The surface covered by this nanobody lies on a PTS EIIA type-4 domain-containing protein. It combines a polar loop and helix start, rich in serine and asparagine, with two exposed methionines farther along that helix and charged side chains on a neighbouring one. All structures and binding effects described here come from a structure prediction model, and none was measured in a laboratory.

Target sequence: MNFILAGHGNIAIEMKKSIEMIAGEYTNLHAITFQLGEGIETLKDKYLKIISQSTEQPFIIITDIFSGSPYNAAAMLAMQNGNIEVISGLSLPLCLALLHIDYSSINLEETFEQLNDMKADFIKSFSQLSKNIAKHEEF

Starting nanobody: QVQLQESGGGLVQPGGSLRLSCAASGDYLSITFLGWYRQSPGKQRELVATIDSDGDTAHVYSVKGRFTISRENAKNAWYLQMNSLKPEDTGVYYCHALTSRDRSSWGQGTQVTVSS

Co-folded model of the target and the binder:
């Protein structure tokens, strides 16, 4: 399985570094930038440059913002190529979860469902978790 | 700022047709990309069809051959022609625009219901 990280500015580059700090280096983990003045055409070209090097292999593109240019450029490619999946919400826990899936046992379109209940762990609120803790401490 | 207003939704029988319209106002000349999204009951909002500034279009597989996105520059309007409608096409349809600075604008949505 190949991965492409994409987001506004340099976020994907830094996310790749953070992933590799925790989980070690990956040859199948790529990152692209999206700078001011670039557009969807630029993003499509950056994606295709990476994908063309492994045309028989599936890709998961992980983007920062749903409906932003990185997402929409990736979605346009995925609409024409069944070997591309796109998931928005770029974060360290999401990326680590996706890297640990056994892709040999699933179809590419099943990837998001494999995350299942883990998605609830990507974002937590101290105040929501703490609501039941202080019950015995107040007067 | 760009303002978007959808219209043309409604109740139709399976096999019927609808034409959705998206009218742009405000700073609409800055629009470089437009997409139609839909949100089906109990599902996430999904991209259905797109048109870029070069006029290149893309459609999700489930609507390919049935839906056609188009643009009318003279009216600052975009359309989604929906033919051979199925119950699974039921949902709220949104137009979404990106500007040159990747700023996002959404319409309020229009309901499409495909039911016998």
């Amino acid at each position: 399985m190949n991965f492409i990280l994409a987001g506004h500015g340099n976020i994907a580059i830094e996310m790749k570094k953070s992933i590799e700090m925790i989980a070690g280096e990956y040859t199948n983990l790529h990152a692209i930038t999206f700078q001011l003045g670039e557009g969807i055409e630029t993003l499509k070209d950056k994606y295709l440059k990476i994908i063309s090097q492994s045309t028989e292999q599936p890709f998961i593109i992980i983007t920062d913002i749903f409906s932003g240019s990185p997402y929409n450029a990736a979605a346009m490619l995925a609409m024409q190529n069944g070997n591309i999946e796109v998931i928005s919400g770029l974060s360290l826990p999401l990326c680590l979860a996706l890297l640990h899936i056994d892709y040999s046992s699933i179809n590419l379109e099943e990837t998001f469902e494999q995350l299942n209940d883990m998605k609830a762990d990507f974002i937590k609120s101290f105040s929501q978790l703490s609501k039941n803790i202080a019950k015995h401490e107040e007067f | 700022q760009v303002q978007l207003q959808e219209s043309g939704g409604g109740l139709v029988q399976p096999g019927g047709s609808l034409r959705l319209s998206c009218a742009a106002s405000g700073d609409y000349l800055s629009i470089t990309f437009l997409g139609w999204y839909r949100q089906s009951p109990g599902k996430q909002r999904e991209l259905v069809a797109t048109i870029d500034s070069d006029g290149d279009t893309a459609h999700v597989y489930s609507v390919k051959g049935r839906f056609t996105i188009s643009r009318e520059n003279a009216k600052n309007a975009w359309y989604l022609q929906m033919n051979s409608l199925k119950p699974e096409d039921t949902g709220v349809y949104y137009c979404h625009a990106l500007t040159s600075r990747d700023r996002s604008s959404w319409g309020q949505g229009t309901q499409v219901t495909v039911s016998s």

Numbering is sequential along each chain and follows no antibody scheme. At the outset, the binder's CDR3 meets the target's Ser67 to Ser69 stretch, CDR1 residue Phe33 rests on target Ile40, Asn72 and Met76, and CDR2 lies beside target Glu41 and Met76. This design is the first running best.

## Step 1: Positions 53 and 96

Alanine in place of Ser53 in CDR2, together with valine in place of His96 in CDR3, is expected to reduce affinity sharply. Ser53 has no stable target contact, whereas His96 rests against target Ser67. The variant cannot be placed reliably on the target, and neither change can be blamed alone. Both are dropped.

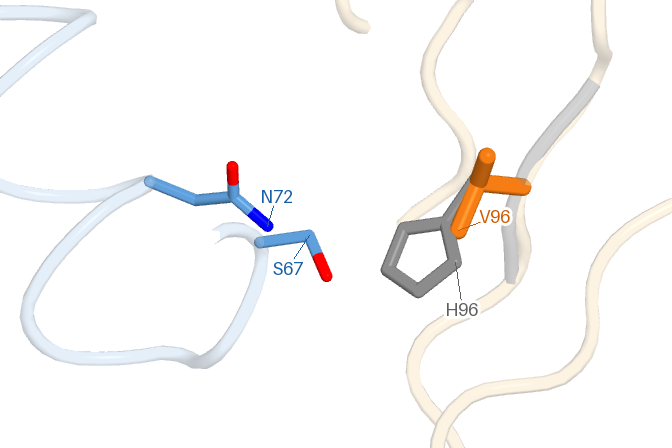
Valine (orange) in place of His96 (gray), overlaid on the earlier design's pose, with target Ser67 and Asn72 (blue). Here and below, any dashes link polar atoms that lie close in one sampled model; the text counts only contacts that most of the models share.

## Step 2: Position 32

Phenylalanine in place of Thr32 in CDR1 leaves expected affinity about the same. Threonine makes no lasting contact, and the ring only grazes target Ser69, while binder Ala58 loses its contact with target Met76. The added bulk apparently buries little useful surface, and threonine stays.

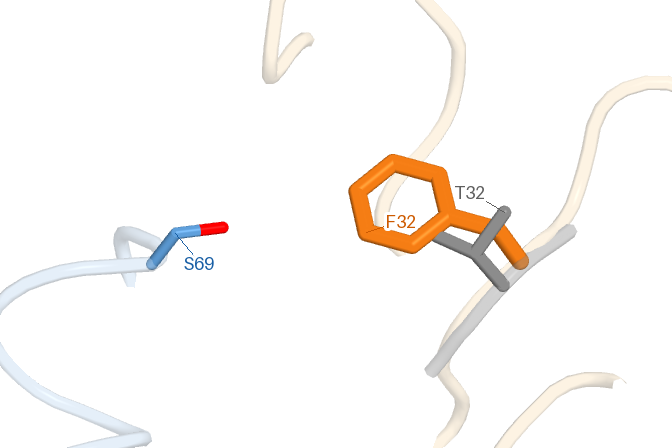
Phenylalanine in place of Thr32, with target Ser69.

## Step 3: Position 98

With phenylalanine in place of Leu98 in CDR3, a large reduction in affinity is expected. Leucine lies against target Gly68, but the variant has no dependable binding orientation. A rigid ring may be too large so close to the target backbone. Leucine remains.

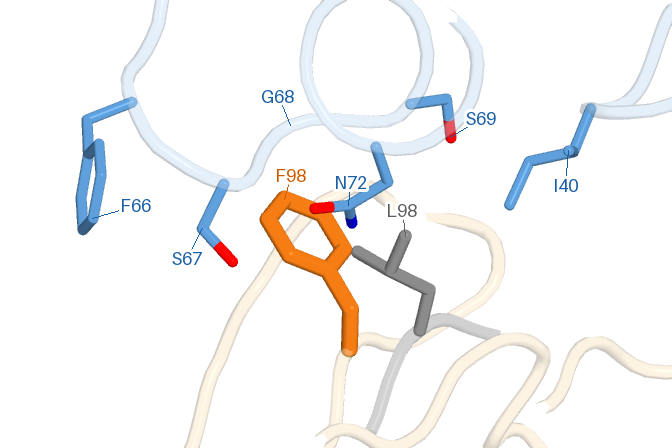
Phenylalanine in place of Leu98, with target Ile40, Phe66 to Ser69, and Asn72.

## Step 4: Position 98

Asparagine in place of Leu98 is expected to enhance affinity. Nonpolar contact with target Gly68 gives way to hydrogen bonds with the target's Ser67 backbone and Asn72, suggesting that an amide suits this polar site. In CDR2, Asp52 and Asp56 also gain salt bridges to target Lys44, and Asp54 meets target Glu41. This variant becomes the running best.

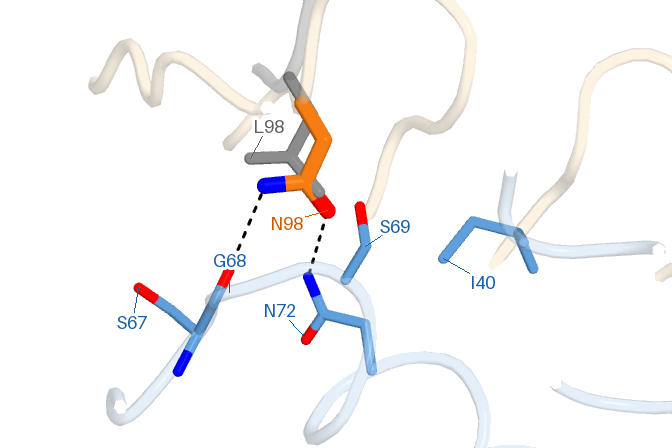
Asparagine in place of Leu98, beside target Ser67, Gly68 and Asn72.

## Step 5: Position 34

Isoleucine in place of Leu34 in CDR1 is expected to enhance affinity and is carried forward. Neither side chain touches the target consistently, so the contacts do not explain the gain. An effect on the binder's internal packing is possible.

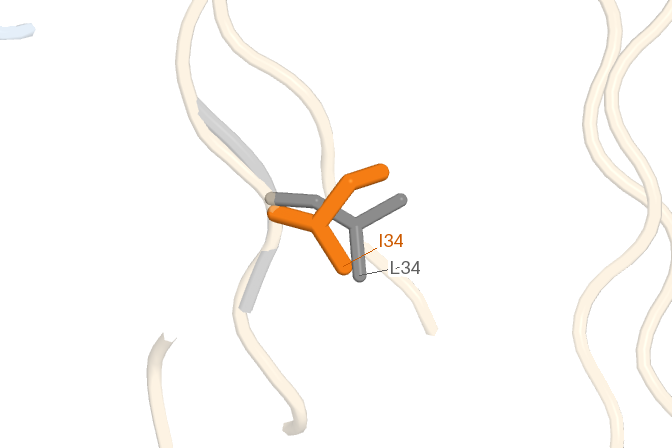
Isoleucine in place of Leu34, with no target residue near enough to draw.

## Step 6: Position 98

Serine in place of Asn98 makes little difference to expected affinity. Its hydroxyl preserves the hydrogen bonds to the target's Ser67 backbone and Asn72 and adds another to Ser67. Other contacts shift both ways: for example, binder His96 gains a hydrogen bond to target Ser67, while binder Tyr37 lets go of target Phe66 and Asn72. Either small polar residue seems suitable, and asparagine stays.

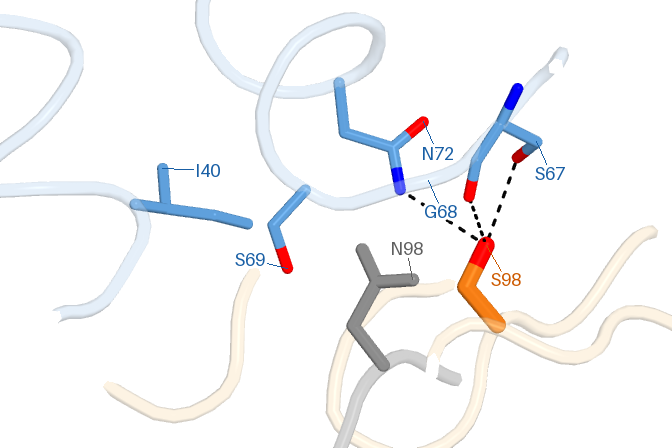
Serine in place of Asn98, with target Ser67 to Ser69 and Asn72.

## Step 7: Position 29

With serine in place of Leu29 in CDR1, enhanced affinity is expected, and the change joins the running best. Neither residue has a persistent target contact that would account for this. Serine might alter the loop's preferred shape.

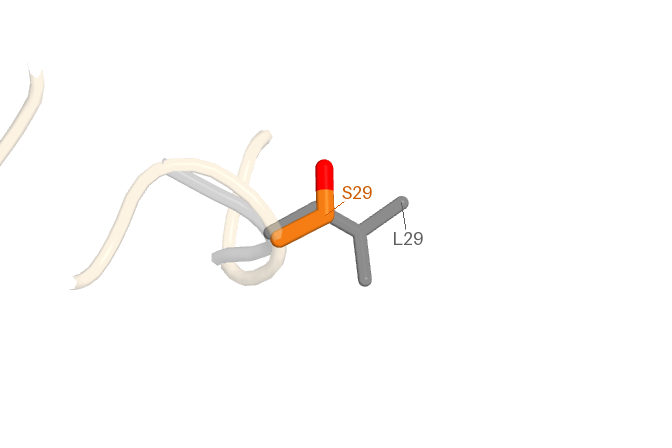
Serine in place of Leu29, with the target too distant to appear.

## Step 8: Position 96

Threonine in place of His96 is expected to reduce affinity. The histidine ring leans on target Ser67, which the shorter threonine apparently cannot reach. A new hydrogen bond from binder Ser104 to the backbone of that serine does not seem to compensate, and histidine is retained.

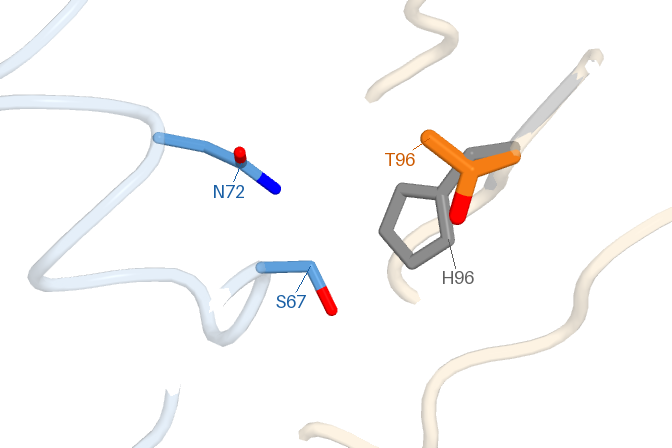
Threonine in place of His96, near target Ser67 and Asn72.

## Step 9: Position 98

Tyrosine in place of Asn98 is expected to reduce affinity greatly and is discarded. Asparagine bonds to the target's Ser67 backbone and Asn72, whereas the tyrosine variant yields no trustworthy complex. As with phenylalanine, crowding is a plausible cause, and a hydroxyl on the ring offers no rescue.

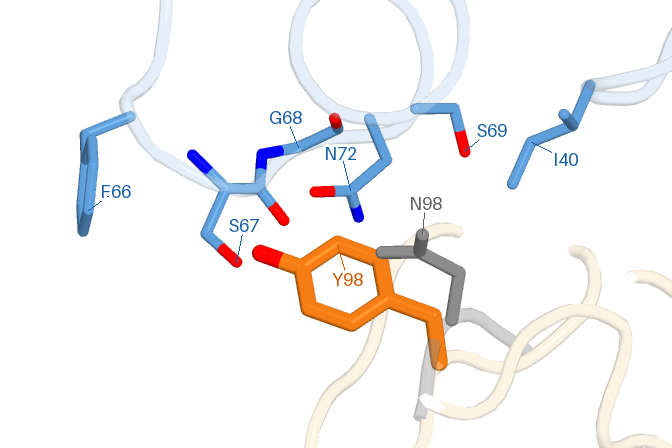
Tyrosine in place of Asn98, with target Ile40, Phe66 to Ser69, and Asn72.

## Step 10: Position 59

For tyrosine in place of His59 in CDR2, predicted affinity is essentially unchanged. Both rings only brush target Met79, which suggests a peripheral position with little to gain from this exchange. The running best keeps histidine.

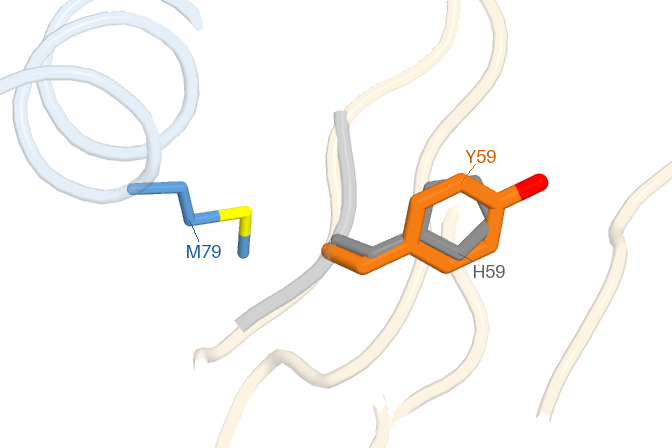
Tyrosine in place of His59, beside target Met79.

## Step 11: Position 102

Glutamate in place of Asp102 in CDR3 is expected to reduce affinity. Both acids form hydrogen bonds with target His8 and Ser69, including the latter's backbone, but glutamate trades contact with target Phe34 for Gly68. Its extra methylene may spoil the fit, even though binder Thr50 and Ala58 gain contacts with target Met79 and Gln80, respectively. Aspartate stays.

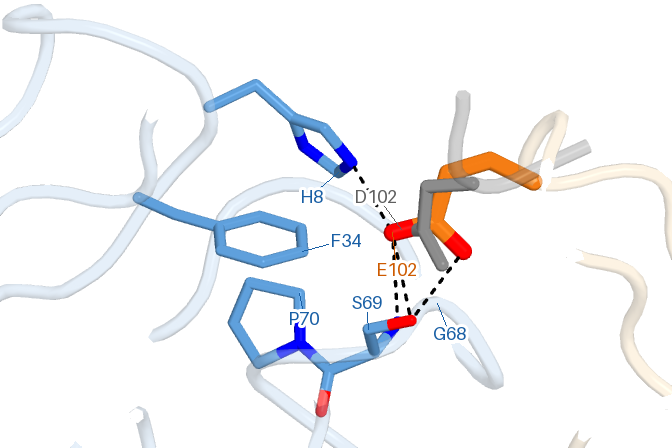
Glutamate in place of Asp102, with target His8, Phe34, Gly68 and Ser69.

## Step 12: Position 98

Valine in place of Asn98 brings a large expected reduction in affinity and is rejected. Its side chain cannot form hydrogen bonds and only skims target Ser67, Ser69 and Asn72. Binder Asp52 also loses contact with target Met76, as does binder Trp106 with target Ser67. Small size without polarity appears insufficient here.

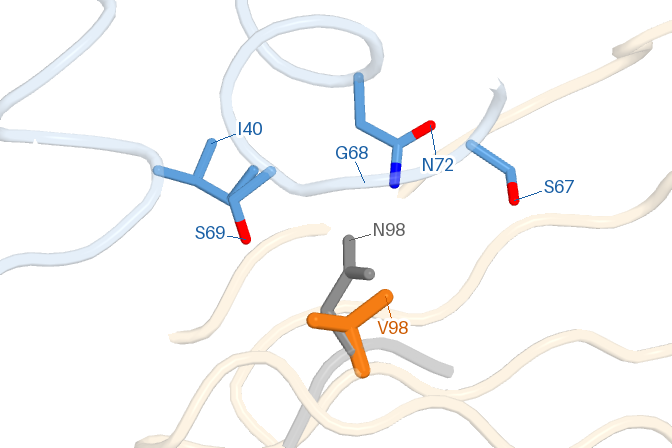
Valine in place of Asn98, near target Ser67, Ser69 and Asn72.

## Step 13: Position 56

Tyrosine in place of Asp56 in CDR2 is expected to leave affinity much as it is. The salt bridge to target Lys44 is replaced by packing against target Met76 and a hydrogen bond to target Gln80, while binder Asp52 loses its contact with that methionine. Gains and losses may cancel, and the change is not kept.

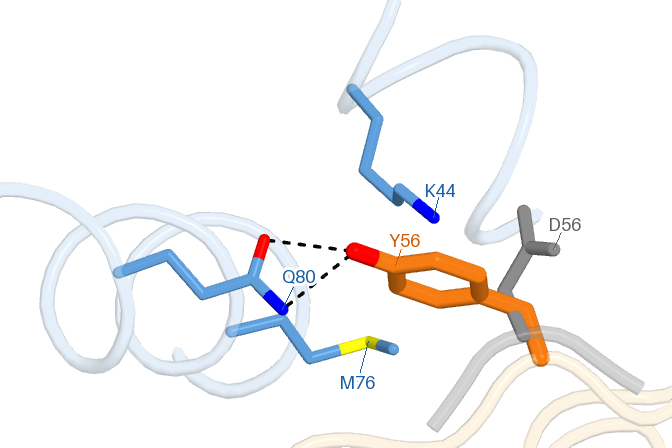
Tyrosine in place of Asp56, with target Lys44, Met76 and Gln80.

## Step 14: Positions 54 and 59

Lysine in place of Asp54 and phenylalanine in place of His59, both in CDR2, are together expected to enhance affinity. Asp54 makes a backbone hydrogen bond to target Glu41 but also puts a negative charge beside it. Lysine keeps the packing against Glu41, without that bond or the like charge. Phenylalanine, like histidine, has only a glancing contact with target Met79. Relief of repulsion is plausible, but neither change is tested alone. Both enter the running best.

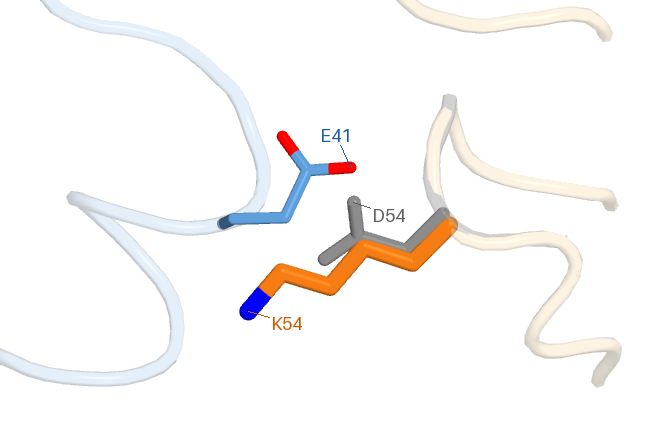
Lysine in place of Asp54, beside target Glu41.

## Step 15: Position 98

Leucine in place of Asn98, a return to the starting residue, is expected to reduce affinity. Hydrogen bonds to the target's Ser67 backbone, Ser69 and Asn72 disappear, leaving packing against Gly68 and Ser69. Binder Asp52, Thr57 and Arg101 also lose contacts with target Met76, Gln80 and Leu36, respectively. The polar preference appears to persist in this background, so asparagine remains.

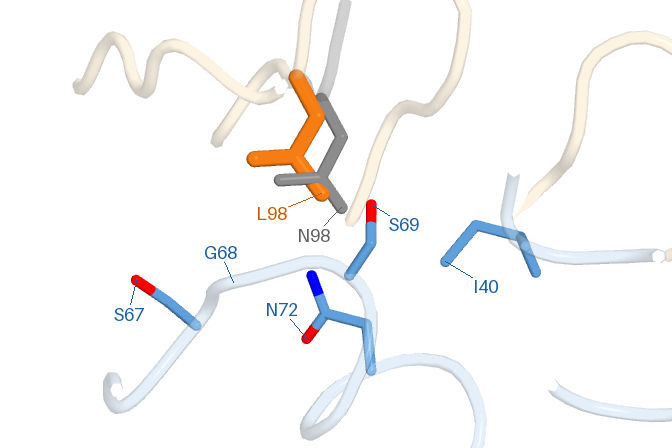
Leucine in place of Asn98, with target Ser67 to Ser69 and Asn72.

## Step 16: Position 50

With glutamine in place of Thr50 in CDR2, affinity is expected to fall steeply. Threonine sits against target Met76. Glutamine bonds to the backbone of target Asn72 and Met76 and reaches Met79, but packing is lost between binder Tyr37 and target Ser67, and between binder Asp52 and target Glu41. The longer side chain may disturb the wider fit despite its new bonds. Threonine is kept.

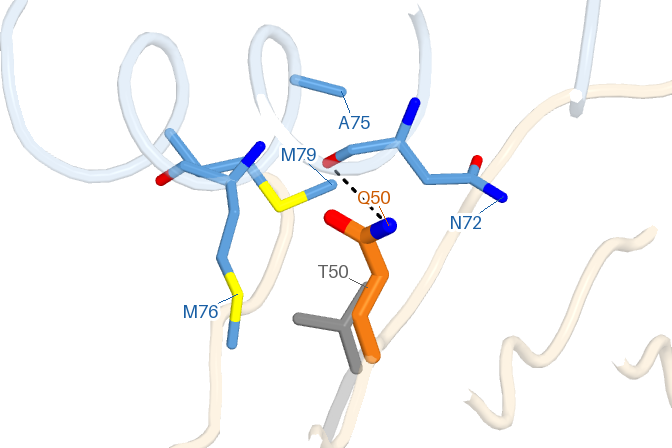
Glutamine in place of Thr50, with target Asn72, Ala75, Met76 and Met79.

## Step 17: Position 56

Valine in place of Asp56 has no appreciable effect on expected affinity. The salt bridge to target Lys44 gives way to faint contact with Lys44 and Met76, and binder Thr57 loses its backbone hydrogen bond to target Gln80. As with tyrosine, the bridge seems dispensable, although aspartate is retained.

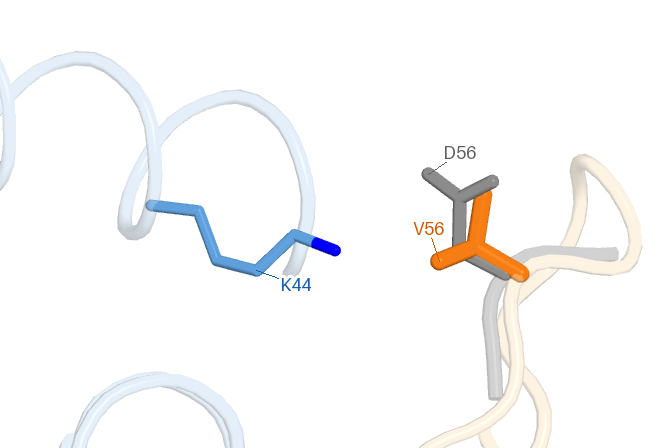
Valine in place of Asp56, near target Lys44.

## The final design

The overall best comes from step 14 and is expected to have much higher affinity than the starting nanobody. It carries serine in place of Leu29, isoleucine in place of Leu34, lysine in place of Asp54, phenylalanine in place of His59 and asparagine in place of Leu98.

Final sequence: QVQLQESGGGLVQPGGSLRLSCAASGDYSSITFIGWYRQSPGKQRELVATIDSKGDTAFVYSVKGRFTISRENAKNAWYLQMNSLKPEDTGVYYCHANTSRDRSSWGQGTQVTVSS

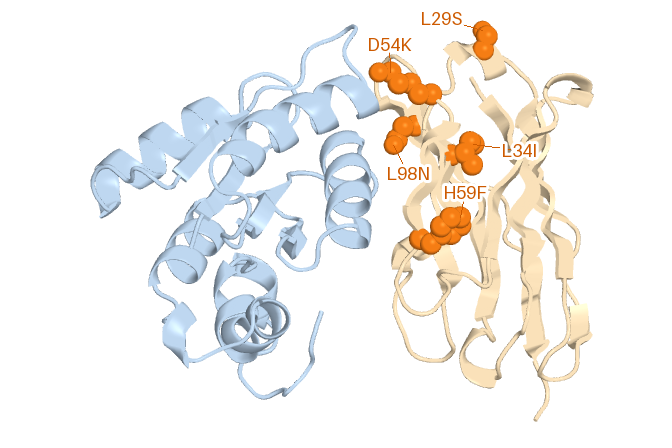
The final complex, with the target pale blue, the binder pale orange and side chains that differ from the start as orange spheres.

## What the predictions favor

Against the target's Ser67 to Ser69 stretch, the predictions favor a small hydrogen-bonding residue, asparagine or serine, at binder position 98, supported by His96 and Asp102. In CDR2 they favor compact Thr50 against target Met76, and Lys54 near target Glu41 in combination with Phe59, while position 56 tolerates varied chemistry. Binder Ser29 and Ile34 are preferred without steady target contact. The binder's aromatic Phe33, Tyr37 and Trp106, along with Leu47 and Val60 on target Met79, also carry the modelled interface, though alternatives are untested.

The changes to avoid, according to the predictions, are aromatic or aliphatic residues at binder position 98, shortening His96 to threonine, and lengthening Asp102 to glutamate or Thr50 to glutamine.